# Design review: an antibody Fv against an Actinomycetes carrier domain

A serine at the start of a helix, in the motif where carrier domains typically receive their phosphopantetheine arm, is the most distinctive residue of this site. The target is a carrier domain-containing protein from Actinomycetes, and the binder is an antibody Fv.

Target sequence: MITETAFIQIVRDELALPLAETDLENDFDKVVSWDSLHLLRLIAAVEKETGKRVSVGKLLSERSLRGIYTLLAA

Starting design: VH: EVKLVESGGGLVQPGGSLRLSCATSGFTFSNSIMAWVRQPPGKALEWLAFILDTGVDVTTDYSASVKGRFTISRDNSQSILYLQMNTLRAEDSATYYCARFNLRKSAFDYWGQGTLVTVSA VL: QVLMTQTPLSLPVSLGDQASISCRSSQSVRAGRGFDALEWYLQKPGQSPKLLIYKTSNRFSGVPDRFSGSGSGTDFTLKISRVEAEDLGVYYCFQIQGDPATFGGGTKLEIK

Structure prediction before any mutation:
Amino acid sequence: MITETAFIQIVRDELALPLAETDLENDFDKVVSWDSLHLLRLIAAVEKETGKRVSVGKLLSERSLRGIYTLLAA
Amino acid sequence: EVKLVESGGGLVQPGGSLRLSCATSGFTFSNSIMAWVRQPPGKALEWLAFILDTGVDVTTDYSASVKGRFTISRDNSQSILYLQMNTLRAEDSATYYCARFNLRKSAFDYWGQGTLVTVSA
Amino acid sequence: QVLMTQTPLSLPVSLGDQASISCRSSQSVRAGRGFDALEWYLQKPGQSPKLLIYKTSNRFSGVPDRFSGSGSGTDFTLKISRVEAEDLGVYYCFQIQGDPATFGGGTKLEIK
Repeated sequence: MITETAFIQIVRDELALPLAETDLENDFDKVVSWDSLHLLRLIAAVEKETGKRVSVGKLLSERSLRGIYTLLAA
Repeated sequence: EVKLVESGGGLVQPGGSLRLSCATSGFTFSNSIMAWVRQPPGKALEWLAFILDTGVDVTTDYSASVKGRFTISRDNSQSILYLQMNTLRAEDSATYYCARFNLRKSAFDYWGQGTLVTVSA
Repeated sequence: QVLMTQTPLSLPVSLGDQASISCRSSQSVRAGRGFDALEWYLQKPGQSPKLLIYKTSNRFSGVPDRFSGSGSGTDFTLKISRVEAEDLGVYYCFQIQGDPATFGGGTKLEIK
């Protein structure tokens, strides 16, 4: 399963976002420049890393990076 | 100005097939999360499918009512969303809407005008 | 399945009245720990649905301030402080937190 550390590294590397660990809890509205392209690239990077596909409906309901990580680590 | 325009609806017999199109303009389609939602006459709205393009792969999700029979797809070069409907049944009779999902709002912020599909013998 | 129960099914009003529409979910529609992901749509006669309220209480662009949304967890309310003719139609609540995404059954706002 993907670790929190690996997830954070994927976000930093693939999305070019300046993340602090506390940003995991923030609503996406508070994450600078977060948009549909970031979600799409995050999904692609995690699917590549883990080999798993996740329900789009579940991904679209998450409003924080913590929520996305929890969904993907399950 | 965001515009979504469905087409391809009509009368079809049970067991038949139909392909719906949704022509889009006024936004960057390739970056957008798109969906189909239907409404049987006089009944509530029912979500059918999501599609998103990760740049590497296309990810889709379907309601149980249509999984295996309907296929959502997109042509990013033409900015068109599609719904291929196979093995149609009477209960598939509805107005079919395409809609854009806004990630920041977690909501469908723009809808087309709909196209009517009638499945009858 | 998350069931979205709307009451009343029909709400006859006079213009200028306050209207209150309820949406109750069978499970929490809380998105993580941040907010409740509950949306309201209005479908006017002969038209497609249009977004009215997102994330429980936020009005979409162009929506008059006589519309307000509230609630949390499983109980949500849409209020219209002074109903106008353009407000007539069917109101739907919607959630995406539960898989599958579901709409409520609708509430028809109509003139008495």

All structures and binding outcomes here are predictions, with no experiment behind them. Binder residues are marked VH or VL, and unmarked residues belong to the target. Numbering is sequential along each chain and follows no antibody scheme. Each variant is built on the running best, initially the starting design.

## VL: A to L at position 37

When A to L at position 37 of VL is introduced, predicted binding improves. The starting design cannot be placed reliably on the target, whereas the variant docks with VL L37, in CDR-L1, against S61 and R63. The longer side chain plausibly reaches a surface that alanine cannot. The substitution is carried forward.

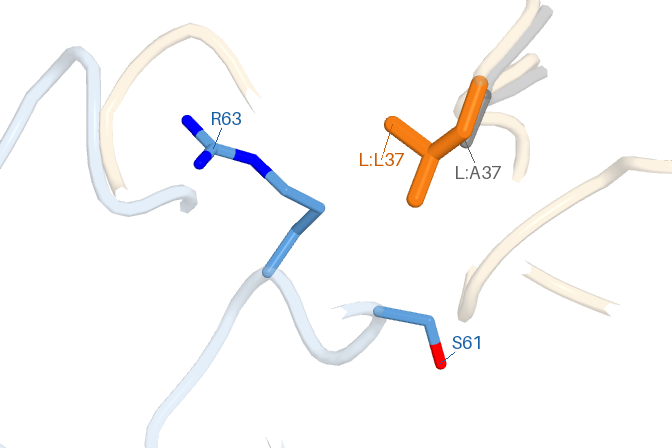
A to L at VL position 37 beside S61 and R63, with the old side chain gray, the new one orange and target residues blue. Here and below, any dashes link polar atoms that lie close in one sampled model; the discussion ignores those that don't recur across predictions.

## VH: L to F at position 52

Modelling places L to F at position 52 of VH far below the running best. VH L52, in CDR-H2, rests on the hydrophobic L40 and V56, and with phenylalanine the complex has no dependable arrangement. The rigid ring may be the wrong shape for this space. Leucine stays.

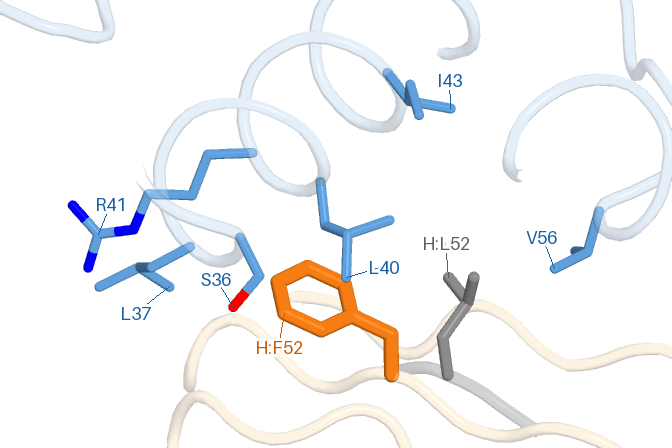
L to F at VH position 52, with L40, I43 and V56 among the target residues shown.

## VH: N to L at position 31, V to N at 56, F to K at 101, R to K at 104

With N to L at position 31, V to N at 56, F to K at 101 and R to K at 104, all in VH, binding is expected to increase.

In CDR-H1, VH L31 keeps the contact with L37 but gives up a backbone hydrogen bond to S36. In CDR-H2, where valine only touched A44, VH N56 hydrogen-bonds to the A44 backbone and to E47, and leans on K48. In CDR-H3, VH K101 meets L60 as phenylalanine did. VH K104 keeps arginine's bonds to the V31 and W34 backbone, loses those to F28 and R63, and lies along F28, D29, W34, D35, S36 and L39.

The binder also shifts: VH T28 reaches L37 and VH I33 reaches L40 and V56, from which VH L52 withdraws. This variant alone cannot apportion the credit, and all four substitutions are kept.

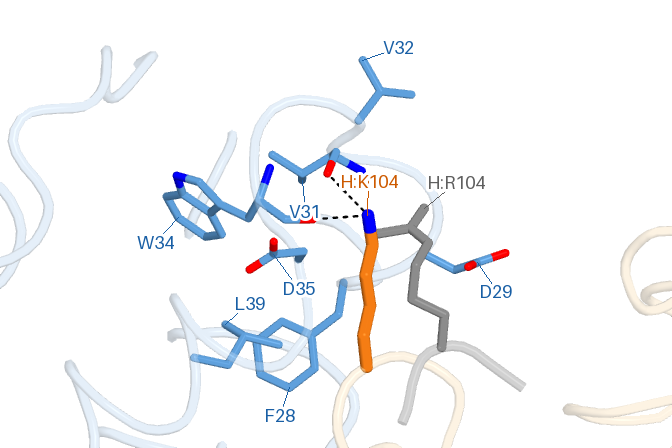
R to K at VH position 104, with F28, D29, V31, W34, D35 and L39.

## VH: K to R at position 104

Under K to R at position 104 of VH, the interaction is predicted to be disfavoured. Arginine bonds more extensively to the backbone of the target loop and forms a salt bridge with D29. However, it loses lysine's packing against D35 and S36, while VH T28, VH I33 and VH N56 let go of L37, L40 and K48 respectively. Accommodating the larger head group seems to cost more across the interface than it earns locally. Lysine stays.

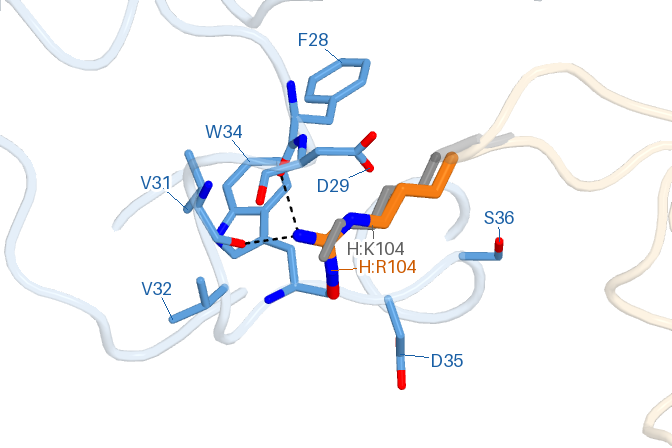
K to R at VH position 104, with F28, D29, V31, W34, D35 and S36.

## VH: L to I at position 52

When L to I at position 52 of VH enters the running best, predicted binding declines sharply. Leucine now only grazes L40, V56 and L59. Isoleucine sits more firmly on L40 and V56, but VH I33 loses V56 and VH L103 loses L59. Branching close to the backbone may unsettle these neighbours, and leucine is retained.

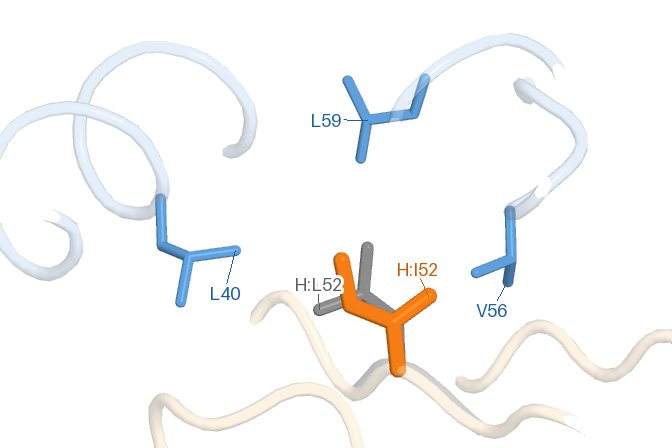
L to I at VH position 52, with L40, V56 and L59.

## VH: D to E at position 57

Modelling puts D to E at position 57 of VH about level with the running best. Either acid at this CDR-H2 position lies against R53 and forms a salt bridge with it, so the flexible arginine probably absorbs the extra length. VH L103 loses touch with L59 at no evident cost. The running best keeps aspartate.

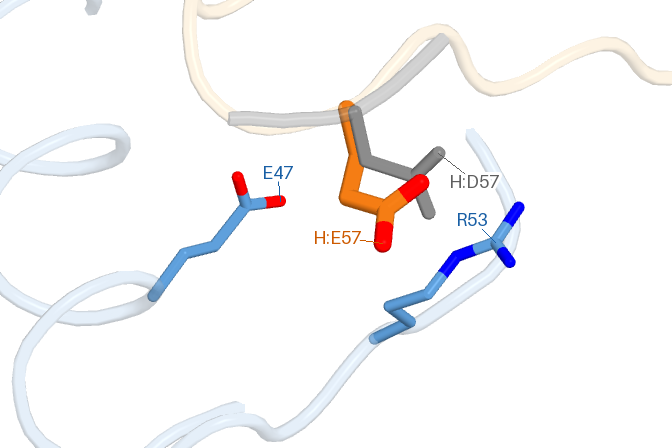
D to E at VH position 57, with E47 and R53.

## VH: T to Y at position 59

Once T to Y at position 59 of VH is made, binding is expected to decrease greatly. Threonine, in CDR-H2, sits on S55 and V56. Tyrosine reaches instead to E47, R53 and V54, and hydrogen-bonds to E47. VH D57 ends up near the like-charged E47, and VH T28, VH I33 and VH T54 each lose packing. Repulsion and displaced neighbours probably outweigh the new bond, and threonine stays.

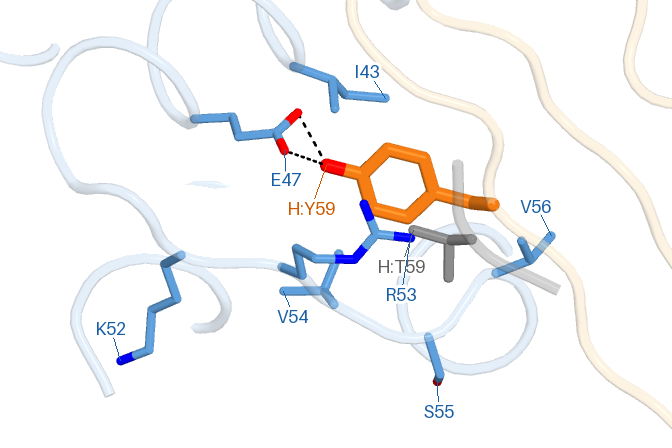
T to Y at VH position 59, with E47, R53, V54, S55 and V56.

## VH: L to N at position 31

Under L to N at position 31 of VH, the modelled interaction is disfavoured. Leucine lies against L37, whereas asparagine only brushes L37 and L40. The nearby contacts of VH T28 with L37 and VH I33 with L40 also disappear. This single reversion suggests that a nonpolar side chain helps hold CDR-H1 on the leucine-rich helix, and leucine is kept.

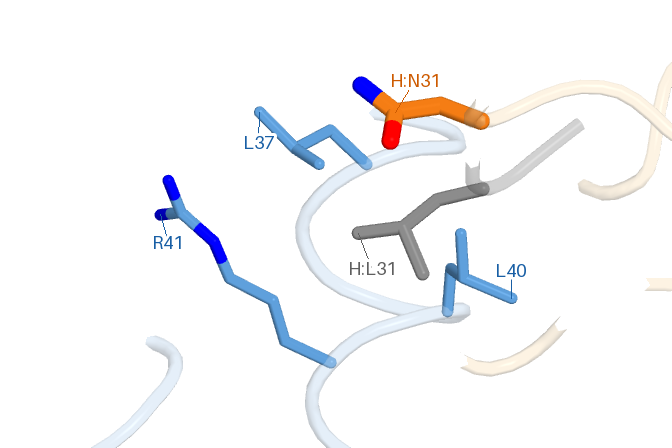
L to N at VH position 31, with L37, L40 and R41.

## VH: T to F at position 54

When T to F at position 54 of VH is introduced, predicted binding falls steeply. Threonine, in CDR-H2, fits against A44 and E47 and hydrogen-bonds to the glutamate. With phenylalanine, no reliable docking emerges. The ring cannot make that bond and is probably too large to sit so close to the helix. Threonine stays.

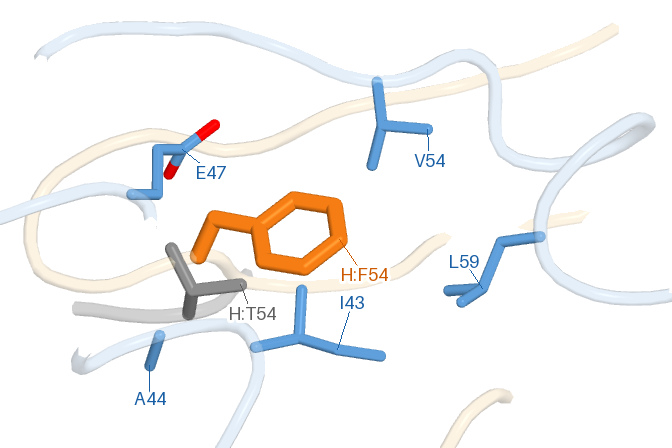
T to F at VH position 54, with I43, A44, E47, V54 and L59.

## VH: L to F at position 52, in the shifted interface

Modelled on the current running best, L to F at position 52 of VH lands far below it. Where leucine makes only glancing contact, the ring presses on L40, I43 and L59, so the contacts do not explain the loss. Together with the isoleucine result, this suggests that leucine's shape matters more than how much it touches. Leucine remains.

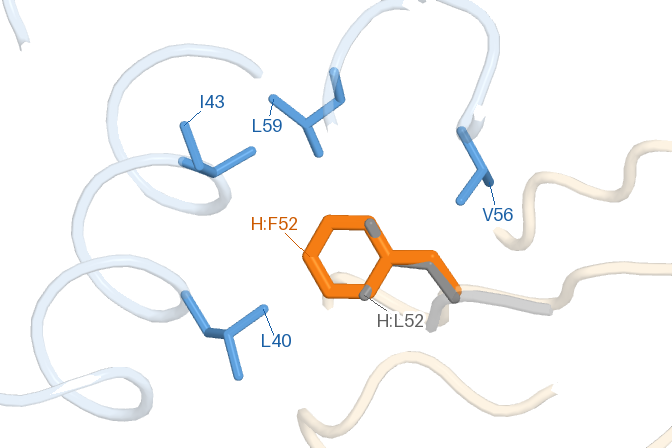
L to F at VH position 52, with L40, I43, V56 and L59.

## VH: L to F at position 103

With L to F at position 103 of VH, binding is expected to increase. Leucine, in CDR-H3, already occupies a hydrophobic pocket lined by L39, L40, L59 and L60. Phenylalanine keeps these contacts and the backbone bond to S36, extends to F28 and I43, and adds a backbone bond to R63. Its neighbours VH N102 and VH K104 also gain hydrogen bonds to S36. The ring appears to fill the pocket more completely, and it is carried forward.

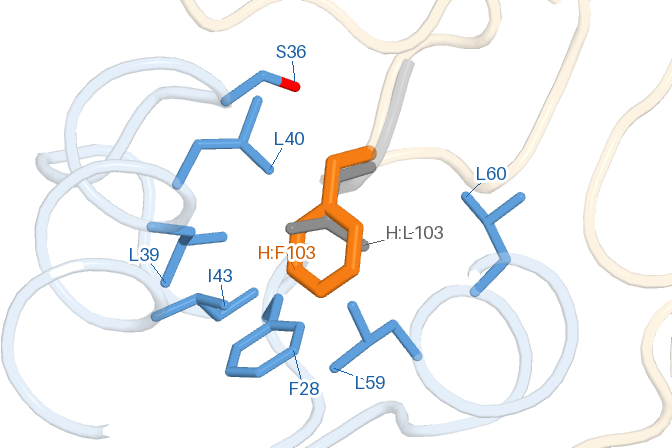
L to F at VH position 103, with F28, L39, L40, I43, L59 and L60.

## VH: D to N at position 57, N to D at 102

Under D to N at position 57 and N to D at position 102 of VH, the interaction is predicted to be favoured. VH N57 trades the salt bridge with R53 for a hydrogen bond to E47, while touching both. VH T54 and VH N56 also engage E47 more fully. VH D102, in CDR-H3, bonds to S36 just as asparagine did. Removing a negative charge near E47 is a plausible cause, but neither substitution is tested alone. Both are kept.

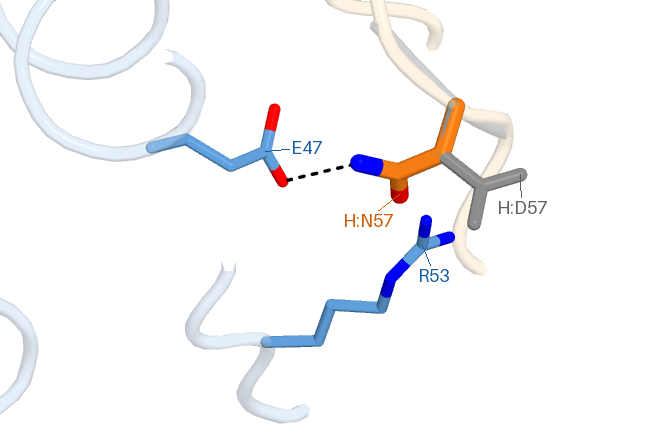
D to N at VH position 57, with E47 and R53.

## VH: K to N at position 104

When K to N at position 104 of VH is introduced, predicted binding declines. Lysine hydrogen-bonds to the backbone of F28, V31 and W34, where carbonyl oxygens suit its positive tip. Of these bonds asparagine keeps only the one to W34, and it no longer lies against F28 or D29. It is probably too short, as well as uncharged, and a new salt bridge from VL R33 to E25 does not compensate. Lysine stays.

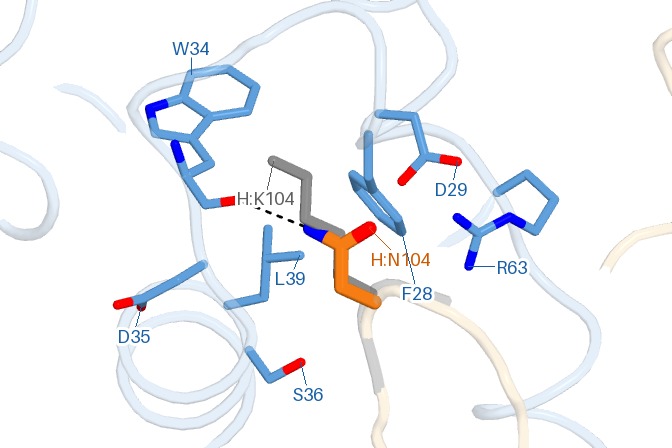
K to N at VH position 104, with F28, D29, W34, S36, L39 and R63.

## VH: T to I at position 28, N to L at 57, F to W at 103; VL: K to R at 55

Modelling places the combination of T to I at position 28, N to L at 57 and F to W at 103 in VH, with K to R at 55 in VL, far below the running best.

VH I28 loses threonine's hold on L37. VH L57 still touches E47 and R53 but cannot hydrogen-bond through its side chain. VH W103 stays in the pocket yet loses F28, L40 and the backbone bond to S36, perhaps because the indole is too bulky. In CDR-L2, VL K55 pairs with both D27 and D29, whereas arginine keeps only D29 and approaches the positive R63. Any of these changes could contribute, and none is adopted.

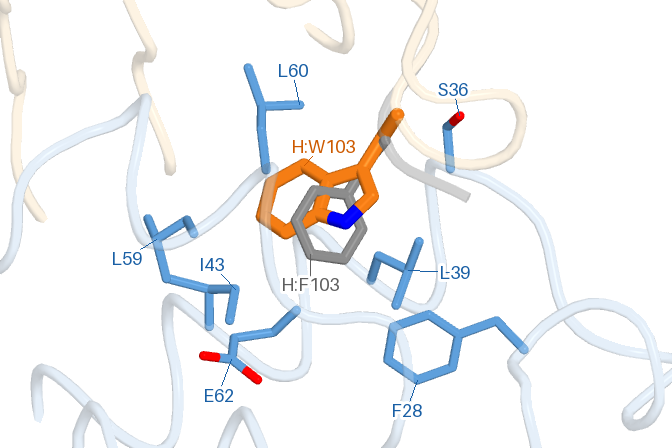
F to W at VH position 103, with F28, S36, L39, I43, L59 and L60.

## VH: T to Q at position 54, F to L at 103

Once T to Q at position 54 and F to L at position 103 are made in VH, binding is expected to decrease. VH Q54 touches A44 but loses E47, and VH N56 loses its bonds to both. VH L103 gives up F28, I43, L59 and the bond to S36. The earlier single substitution favours phenylalanine at VH position 103, so the reversion probably contributes, while glutamine's own effect is unresolved. Neither is kept.

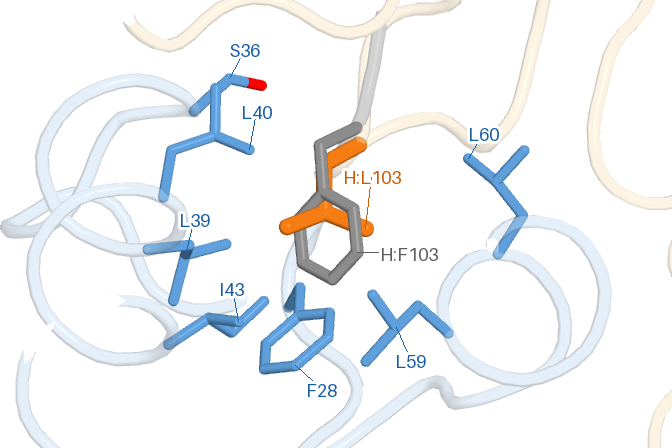
F to L at VH position 103, with F28, L39, L40, I43, L59 and L60.

## The resulting design

The overall best is the variant that adds VH N57 and VH D102. It also carries VH L31, VH N56, VH K101, VH F103, VH K104 and VL L37. Its predicted binding is far better than that of the start, and its interface is modelled with confidence.

Final design: VH: EVKLVESGGGLVQPGGSLRLSCATSGFTFSLSIMAWVRQPPGKALEWLAFILDTGNNVTTDYSASVKGRFTISRDNSQSILYLQMNTLRAEDSATYYCARKDFKKSAFDYWGQGTLVTVSA VL: QVLMTQTPLSLPVSLGDQASISCRSSQSVRAGRGFDLLEWYLQKPGQSPKLLIYKTSNRFSGVPDRFSGSGSGTDFTLKISRVEAEDLGVYYCFQIQGDPATFGGGTKLEIK

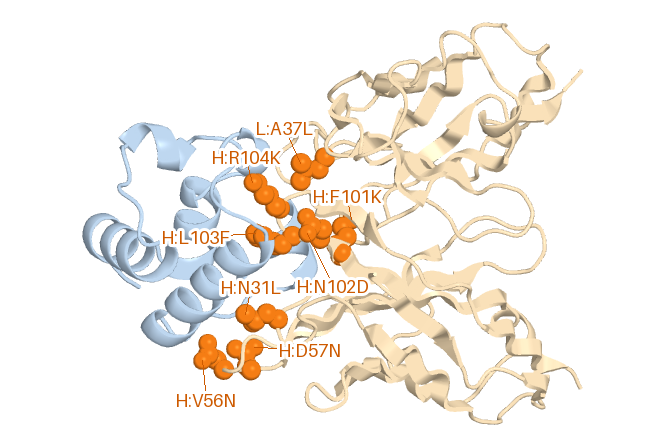
The whole final complex, with the target pale blue, the binder pale orange and side chains that differ from the start as orange spheres.

## What this target wants from a binder

The predictions favour an interface centred on CDR-H3. Phenylalanine at VH 103 fills the pocket formed by F28, L39, L40, I43, L59 and L60. Lysine at VH 104 engages the loop backbone from F28 to W34 and outperforms both arginine and asparagine. These residues and VH D102 all hydrogen-bond to S36.

Around that centre, the predictions favour leucine at VH 31 against L37, and at VL 37 against S61 and R63. E47 is best met by compact, neutral hydrogen-bond donors: threonine at VH 54 and asparagine at VH 56 and VH 57, although the asparagines are only tested alongside other substitutions. Complementary charges line the edge, where VL K55 pairs with D27 and D29, and VL D36 with R63.

The predictions argue against aromatic bulk at VH 52, VH 54 and VH 59, and against even isoleucine in place of VH L52. Like charges near E47 or R63 also accompany poorer variants. An extra local hydrogen bond or salt bridge is not favoured when it comes with lost packing on L37 and L40.